The target is a DUF2383 domain-containing protein from Actinomycetota: MSYTTEEGRERILGDIALAADQLALAVAALGEAYEELDERTADQLESALFRPASQAYGRLRRTHAEFAQRSGLPGQSFERSSGGMHSADPRVYVERAVQAIEEADHVLAELQDSMLPVEVGDRELREGLSAVREAIGNLPAHAQRLMRAQGR

The starting binder is a nanobody (VHH): EVQLVESGGGVVQPGGSLRLSCAASGFTFSKKIMSWVRQAPGKGPEWVSSIFGRGGYALYADSVKGRFTISRDNSKNTLYLQMNSLRPEDTALYYCARDVLPAALLGLPINLDHSSQGTLVTVSS

Predicted structure:
Amino acid sequence: MSYTTEEGRERILGDIALAADQLALAVAALGEAYEELDERTADQLESALFRPASQAYGRLRRTHAEFAQRSGLPGQSFERSSGGMHSADPRVYVERAVQAIEEADHVLAELQDSMLPVEVGDRELREGLSAVREAIGNLPAHAQRLMRAQGR
Amino acid sequence: EVQLVESGGGVVQPGGSLRLSCAASGFTFSKKIMSWVRQAPGKGPEWVSSIFGRGGYALYADSVKGRFTISRDNSKNTLYLQMNSLRPEDTALYYCARDVLPAALLGLPINLDHSSQGTLVTVSS
Repeated sequence: MSYTTEEGRERILGDIALAADQLALAVAALGEAYEELDERTADQLESALFRPASQAYGRLRRTHAEFAQRSGLPGQSFERSSGGMHSADPRVYVERAVQAIEEADHVLAELQDSMLPVEVGDRELREGLSAVREAIGNLPAHAQRLMRAQGR
Repeated sequence: EVQLVESGGGVVQPGGSLRLSCAASGFTFSKKIMSWVRQAPGKGPEWVSSIFGRGGYALYADSVKGRFTISRDNSKNTLYLQMNSLRPEDTALYYCARDVLPAALLGLPINLDHSSQGTLVTVSS
């Protein structure tokens, strides 16, 4: 069936783009939180959350672009429909970042569970998806620990 | 009374290098994520790079990654951009800016303080 070959690849690109948009939202929210936090907490947020989320975002974008090229499909624009969130409370920004990271992980988990990445037979795609999920999996827990320590 | 003053631009041949500087005053420089933004003739502002206040963690647009290096000296309230392997498409007016990283990452319009002049980089034979 041609639907599993070409439609499967288009679905993969779409799901990756959705997850990448969520990681971009997370990184942006962490940047906002950084500037509202005290210096020590901001440095911890940078090293424990911002850096790994940003690296995962970059890896996911590369995985998307390279798979599109190998598949002969057009790349997708990474656009967001975002109503800006404005707050002086860094906890709000960190909470939004966590929600976006969890959504990105959920999208990628469902993509992997669908077996589409296996069915298209693309090793670099599967490795890219696994690497991103490994990088972001513990970030919500790290964020919770960081915010509890600040609140004390 | 925030002031950002860019310098170091000039005319250079393709493959050449330039180092831009930005002198900052009127705010706590070391706490701000600082950015370089460029505007080519006839185009809107394009985010180039950002750097965090203390840790030196930096982010780059894909178009400049590997060629440009952002840095800062918090003791001098100065931001730098080392530009290597310059290409004609790098020709633009370069500005330093605060508070642009979230908008850049979200794909939202970047607003520049046009009271600063920027510094012009021309890459041409």

The site is mostly helical. It includes the target's nonpolar A24, L25, V27 and A28, its aromatic Y34 and F50, its acidic E32, E35, E39, D43 and E46, and a loop around R80 to H86. Nanobody residues are numbered sequentially, without an antibody scheme. All structures and outcomes here come from computer prediction, and none has been measured. Each candidate makes one mutation in the working design, the best binder up to that point.

## Candidate 1: I33T

The binder's I33 rests against target G31, Y34 and E35, with a backbone hydrogen bond to E35. What does I33T do?

It lowers predicted affinity and is set aside. The variant cannot be placed reliably on the target, so there are no new contacts to interpret. Threonine is smaller and more polar than isoleucine, and may cover this surface less well.

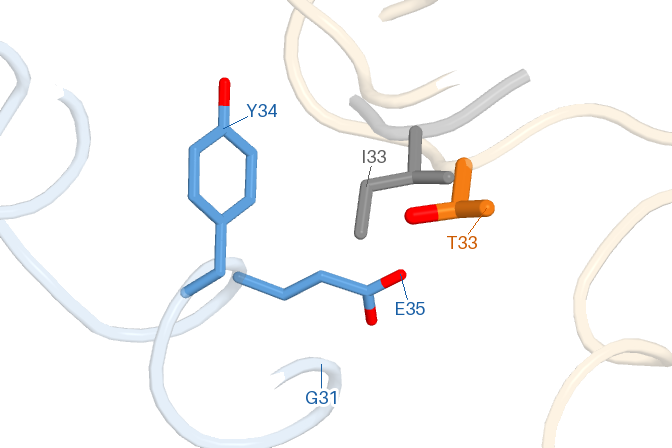
I33T beside target G31, Y34 and E35, with the old side chain in gray, the new one in orange and target residues in blue. These views use one predicted model apiece and draw its polar contacts as dashes; only those that persist from model to model count as bonds in the text.

## Candidate 2: G55S

Binder G55 only grazes target E46. What happens when G55S gives it a small polar side chain?

Predicted binding is much stronger, and this becomes the working design. S55 hydrogen bonds to E46, which probably helps anchor this binder loop. Elsewhere, binder S30 gains a hydrogen bond to target E39, and binder L106 meets target A24 and R80, while hydrogen bonds to target S54 and R80 disappear. The benefit may therefore involve a wider adjustment.

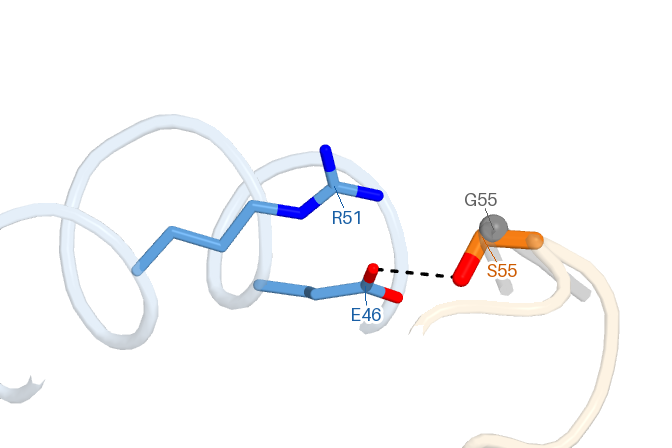
G55S with target E46 and R51.

## Candidate 3: L106N

Binder L106 lies against target A24, L25, A28 and R80. How does the similarly sized but polar L106N fare?

It underperforms badly in silico, so leucine stays. Asparagine makes only glancing contact, and the binder loses hydrogen bonds to target E39 and Y34 farther away. This largely nonpolar patch probably offers an amide little in return for the water it must shed.

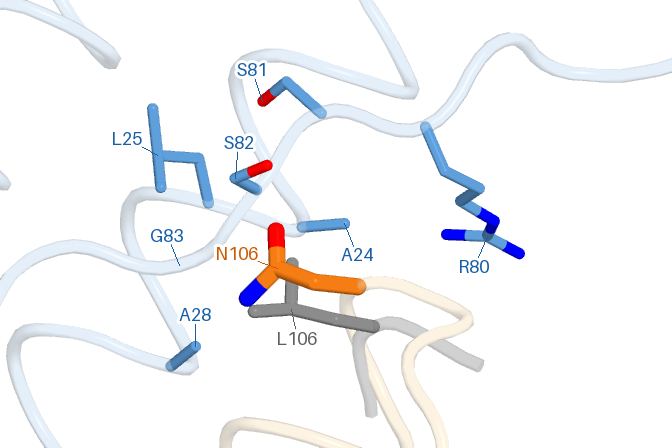
L106N among target A24, L25, A28 and the loop from R80 to G83.

## Candidate 4: I33K

Binder I33 now contacts target Y34 and E35 and retains its backbone hydrogen bond to E35. What comes of placing a positive charge here with I33K?

Predicted affinity is far lower, and the mutation is dropped. Lysine does form a salt bridge with E35 and a hydrogen bond to the backbone of target G31. However, binder S30 and K31 lose target E39, and binder G53 loses its backbone bond to target Y34. Together with I33T, this suggests that a nonpolar fit matters more here than charge pairing.

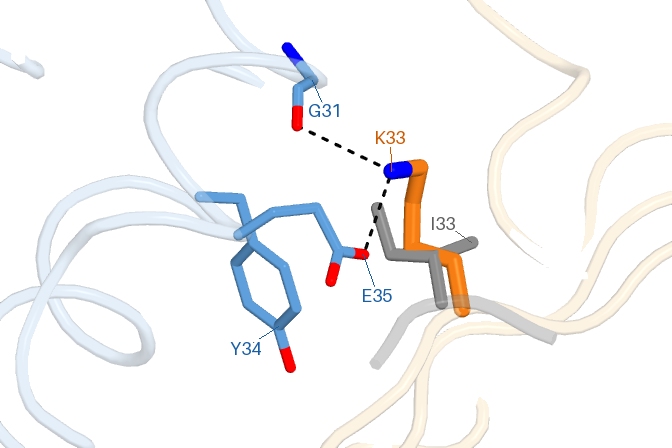
I33K next to target G31, Y34 and E35.

## Candidate 5: S30N

Binder S30 hydrogen bonds to target E39. Does it matter if S30N exchanges its hydroxyl for an amide?

Predicted binding is about the same, and serine remains. Asparagine also hydrogen bonds to E39, although binder R54 loses its salt bridge to that residue. Either small polar side chain appears able to serve here.

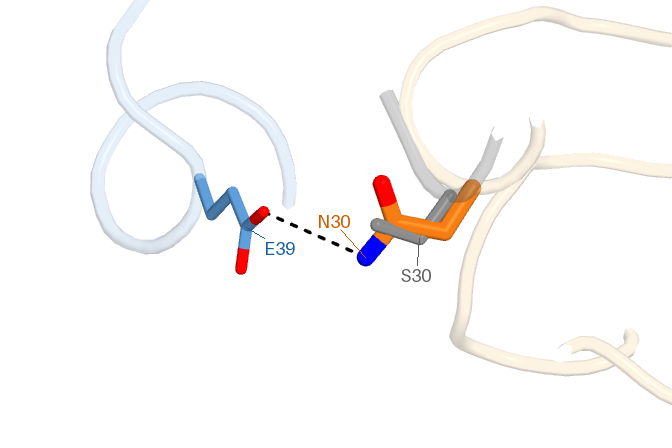
S30N alongside target E39.

## Candidate 6: L105P

Binder L105 leans on target V27. What is the effect of L105P?

Predicted binding becomes much weaker, so leucine is retained. The binder shifts on the target, leaving proline only brushing the target's Y57 and R61. Binder P102 comes away from target A28 and E32, and binder S30 from target E39. Proline restricts the backbone and lacks leucine's reach, so it may both reshape the loop and remove useful packing.

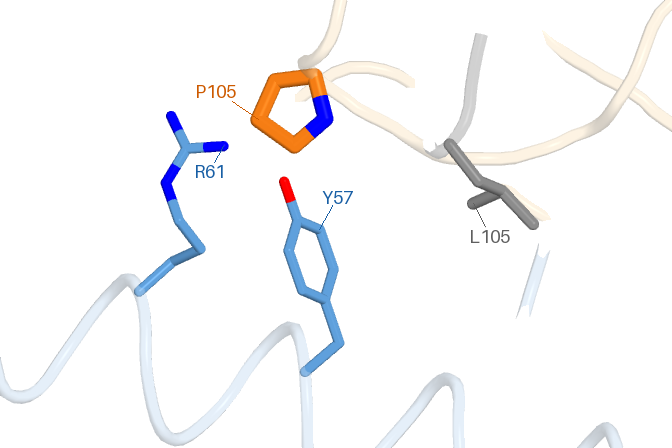
L105P near target Y57 and R61, with the old binder laid onto the new pose.

## Candidate 7: Y57V

The binder's Y57 lies against target F50 and R51. How does the design respond to Y57V?

Predicted affinity falls sharply, and tyrosine stays. No dependable binding arrangement emerges, so contacts cannot explain the loss. A plausible reading is that valine is too short to replace a broad ring against the target's phenylalanine and arginine.

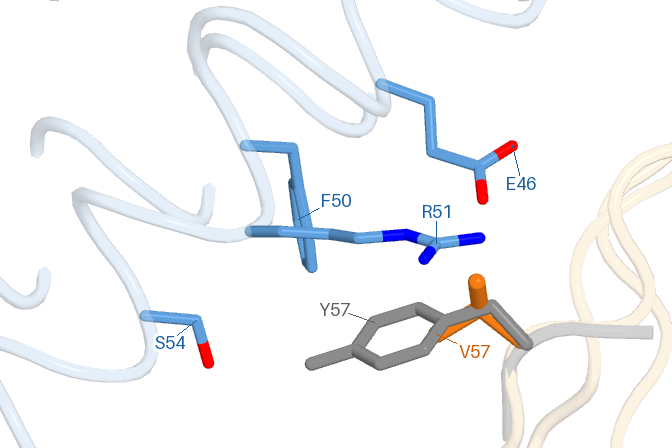
Y57V laid onto the earlier design's pose, with target E46, F50, R51 and S54.

## Candidate 8: P102K

Binder P102 sits against target A28 and E32. What follows when P102K introduces a long, flexible, charged side chain?

The candidate outperforms the working design in silico and replaces it. Lysine keeps both contacts and hydrogen bonds to the backbone of target S82. Binder L105 also gains contact with A28 and a backbone hydrogen bond to target R80. Extra reach and a freer backbone may help the loop settle. Although E32 is close, no salt bridge to it appears.

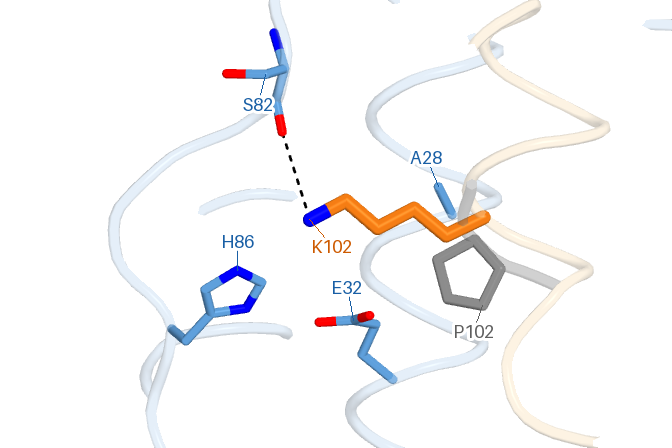
P102K with target A28, E32, S82 and H86.

## Candidate 9: L108W

Binder L108 touches target S82. Does the added bulk of L108W make a difference?

Predicted affinity is essentially unchanged, and the mutation is not adopted. Tryptophan rests on the same serine, while binder K102 loses its hydrogen bond there. The larger ring seems to find little extra to grip on this target loop.

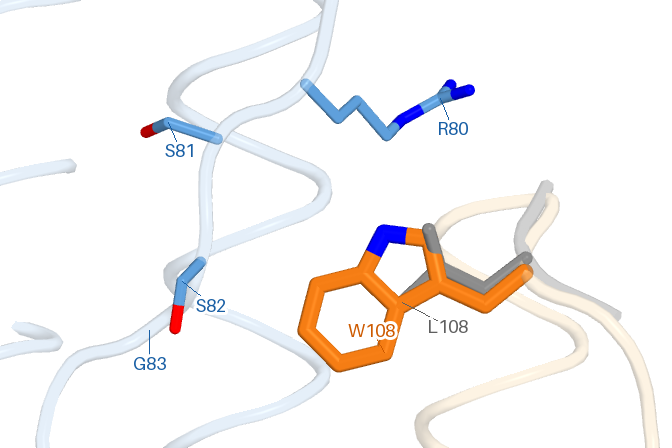
L108W beside target R80, S81, S82 and G83.

## Candidate 10: Y57F

Binder Y57 still contacts target F50 and R51. What if Y57F removes just its hydroxyl?

The two designs perform alike in silico, so tyrosine is kept. Phenylalanine preserves both contacts, though binder L105 loses its backbone bond to target R80. Set beside Y57V, this suggests that the aromatic ring does most of the work.

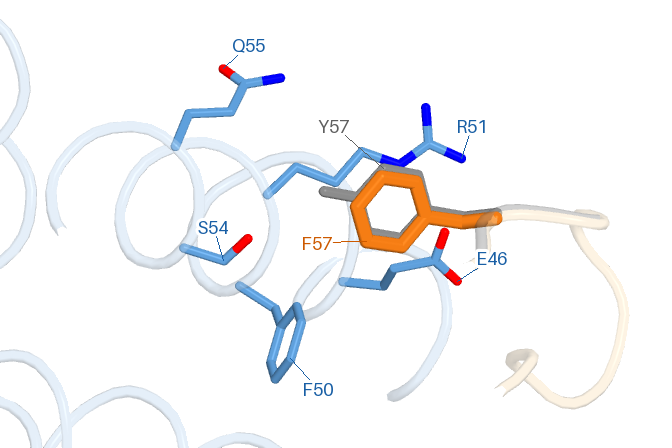
Y57F with target E46, F50, R51, S54 and Q55.

## Candidate 11: R54Y

Binder R54 hydrogen bonds to target Y34, lies along E39 and forms salt bridges with E39 and D43. How does R54Y compare?

Its predicted binding is weaker, and arginine stays. Tyrosine settles against target Y34, E39 and A42 and makes a backbone hydrogen bond to Y34. The salt bridges are gone, however, and binder S30 and K31 lose E39. Added packing apparently cannot make up for positive charge at this acidic patch.

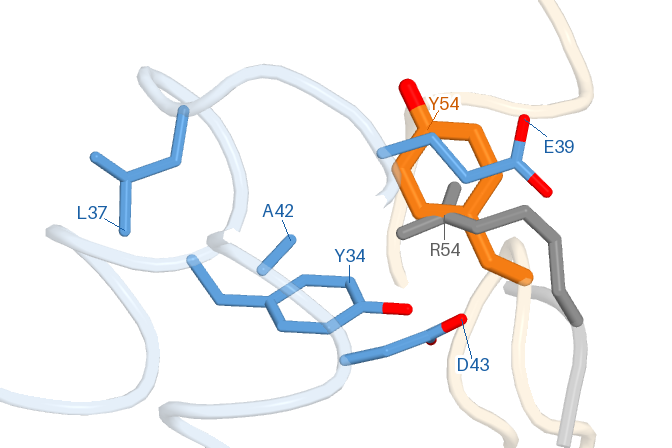
R54Y among target Y34, L37, E39, A42 and D43.

## Candidate 12: R54K

Binder R54 links target Y34, E39 and D43. What happens with R54K, which keeps the charge but changes the shape?

Predicted affinity is lower, leaving the working design as it is. Lysine retains only the salt bridge to D43, and binder S30 and K31 again lose E39. Arginine's broad guanidinium group can probably engage several partners in a way that lysine's amine cannot.

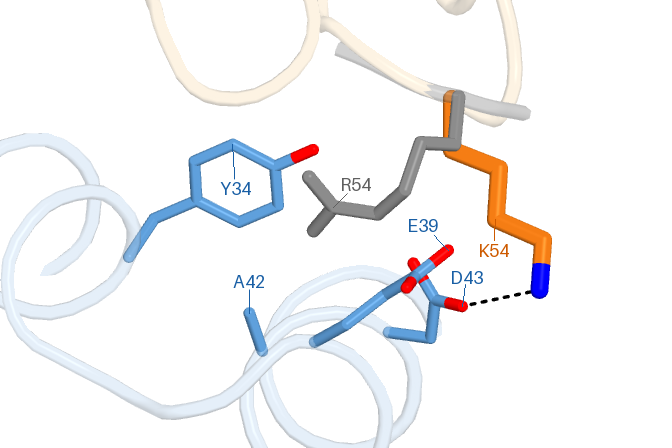
R54K with target Y34, E39, A42 and D43.

## Candidate 13: L108Q

Binder L108 presents a nonpolar side chain to target S82. What does the polar L108Q bring?

There is little change in predicted binding, and leucine remains. Glutamine merely skims target S81 and S82. Since leucine, tryptophan and glutamine all fare similarly, this position probably contributes little to the interface.

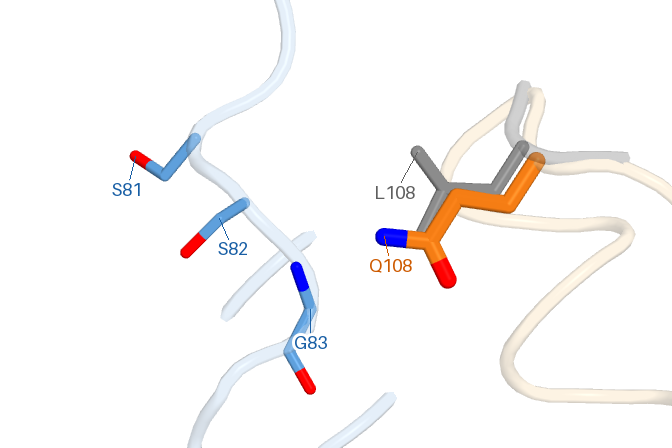
L108Q near target S81, S82 and G83.

## Candidate 14: R54P

The long side chain of binder R54 reaches target Y34, E39 and D43. How does the compact R54P perform?

It underperforms by a wide margin in silico and is discarded. Proline hardly reaches those residues, and binder S30 loses its bond to E39. The loss exceeds that with tyrosine or lysine, perhaps because proline supplies neither packing nor charge and also constrains the loop.

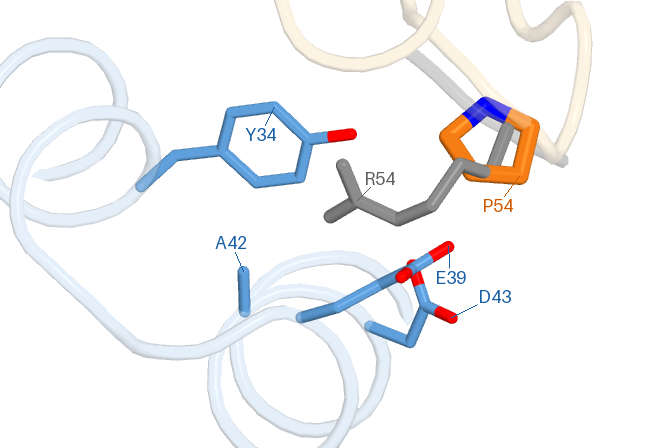
R54P beside target Y34, E39, A42 and D43.

## Candidate 15: L59Y

Binder L59 rests on target F50. What results when L59Y offers that ring an aromatic partner?

Predicted binding is far weaker, so leucine stays. Tyrosine still contacts F50, binder Y57 gains a hydrogen bond to target Q55, and binder R54 packs against target D43. Yet binder I33 loses its packing and backbone bond with target E35, and binder S30 loses target E39. The bulkier residue may nudge the binder away from more valuable contacts.

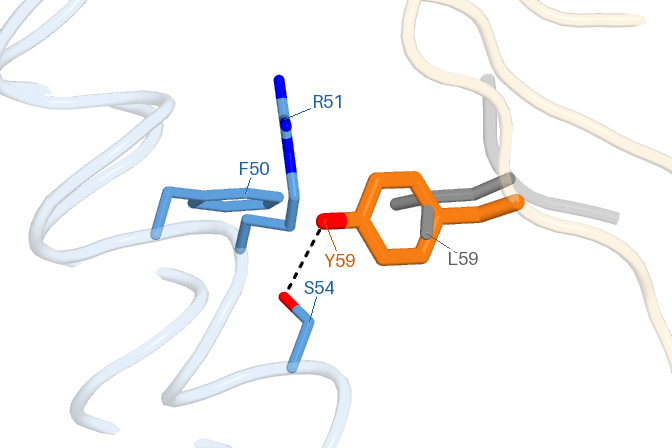
L59Y with target F50, R51 and S54.

## Candidate 16: F52L

Binder F52 sits among target Y34, E46 and F50. What is the effect of trading its ring for a branched side chain through F52L?

Predicted affinity is higher, and the mutation joins the working design. Leucine touches the same residues. Binder Y57 regains its packing and hydrogen bond with target S54, and binder L105 reaches the target's Y57. A smaller hydrophobic residue may let the neighboring surfaces fit more closely.

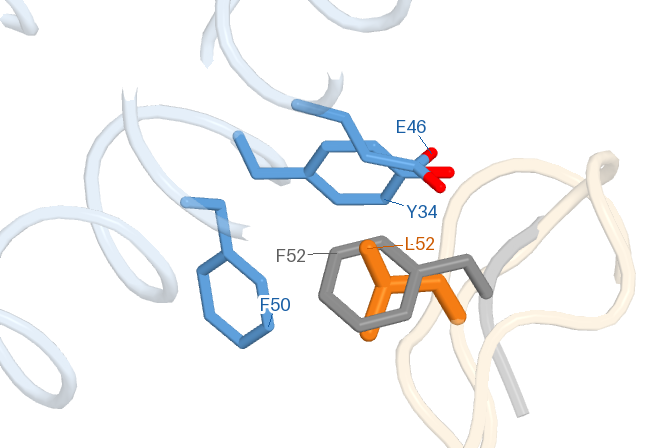
F52L among target Y34, E46 and F50.

## Candidate 17: S55G

Binder S55 now hydrogen bonds to target E46 and R51. What happens when S55G restores the starting residue?

Predicted binding holds about level, and serine is retained. Glycine has no consistent contact with the target, but the backbones of binder G56 and Y57 form hydrogen bonds to target R51 and E46, respectively. These may substitute for serine's bonds, suggesting that a mutation's value depends on the sequence around it.

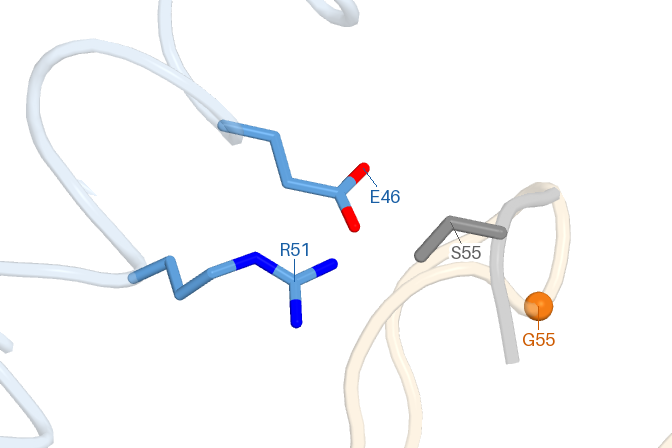
S55G next to target E46 and R51.

## The resulting design

The best design overall carries G55S, P102K and F52L: EVQLVESGGGVVQPGGSLRLSCAASGFTFSKKIMSWVRQAPGKGPEWVSSILGRSGYALYADSVKGRFTISRDNSKNTLYLQMNSLRPEDTALYYCARDVLKAALLGLPINLDHSSQGTLVTVSS

Its predicted binding is much stronger than that of the starting nanobody, and its interface is modelled with confidence.

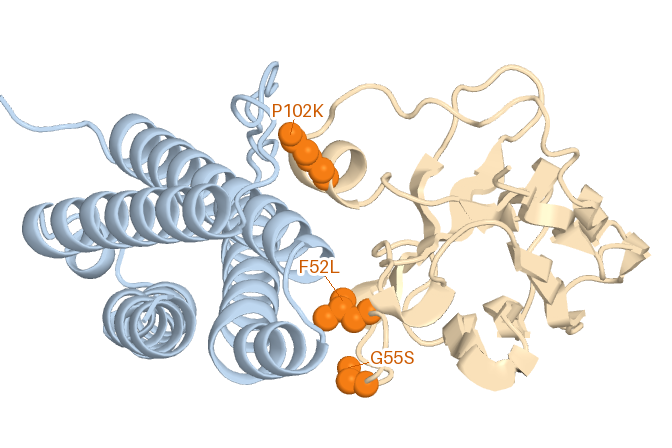
The whole final complex, with the target in pale blue, the binder in pale orange and side chains that differ from the start as orange spheres.

## What does this target want from a binder?

The predictions favor hydrophobic side chains of well-matched size. On the binder, that means isoleucine at 33 against target G31, Y34 and E35, and leucines at 105 and 106 over the target's nonpolar patch from A24 to A28. Around target F50, they favor leucine at binder positions 52 and 59, and an aromatic ring, either tyrosine or phenylalanine, at 57.

Among polar contacts, they favor arginine at binder position 54 to span target Y34, E39 and D43, and lysine over proline at binder position 102. Hydrogen bonding to target E46 and R51 also appears useful, whether from binder S55 or the neighboring backbone. Binder position 30 accepts serine or asparagine, and 108 tolerates varied chemistry.

The binder changes to avoid, according to these predictions, are polar residues at 33 or 106, proline at 54 or 105, lysine or tyrosine at 54, valine at 57 and tyrosine at 59. Even a new salt bridge or hydrogen bond can come with lower predicted affinity when contacts elsewhere are lost.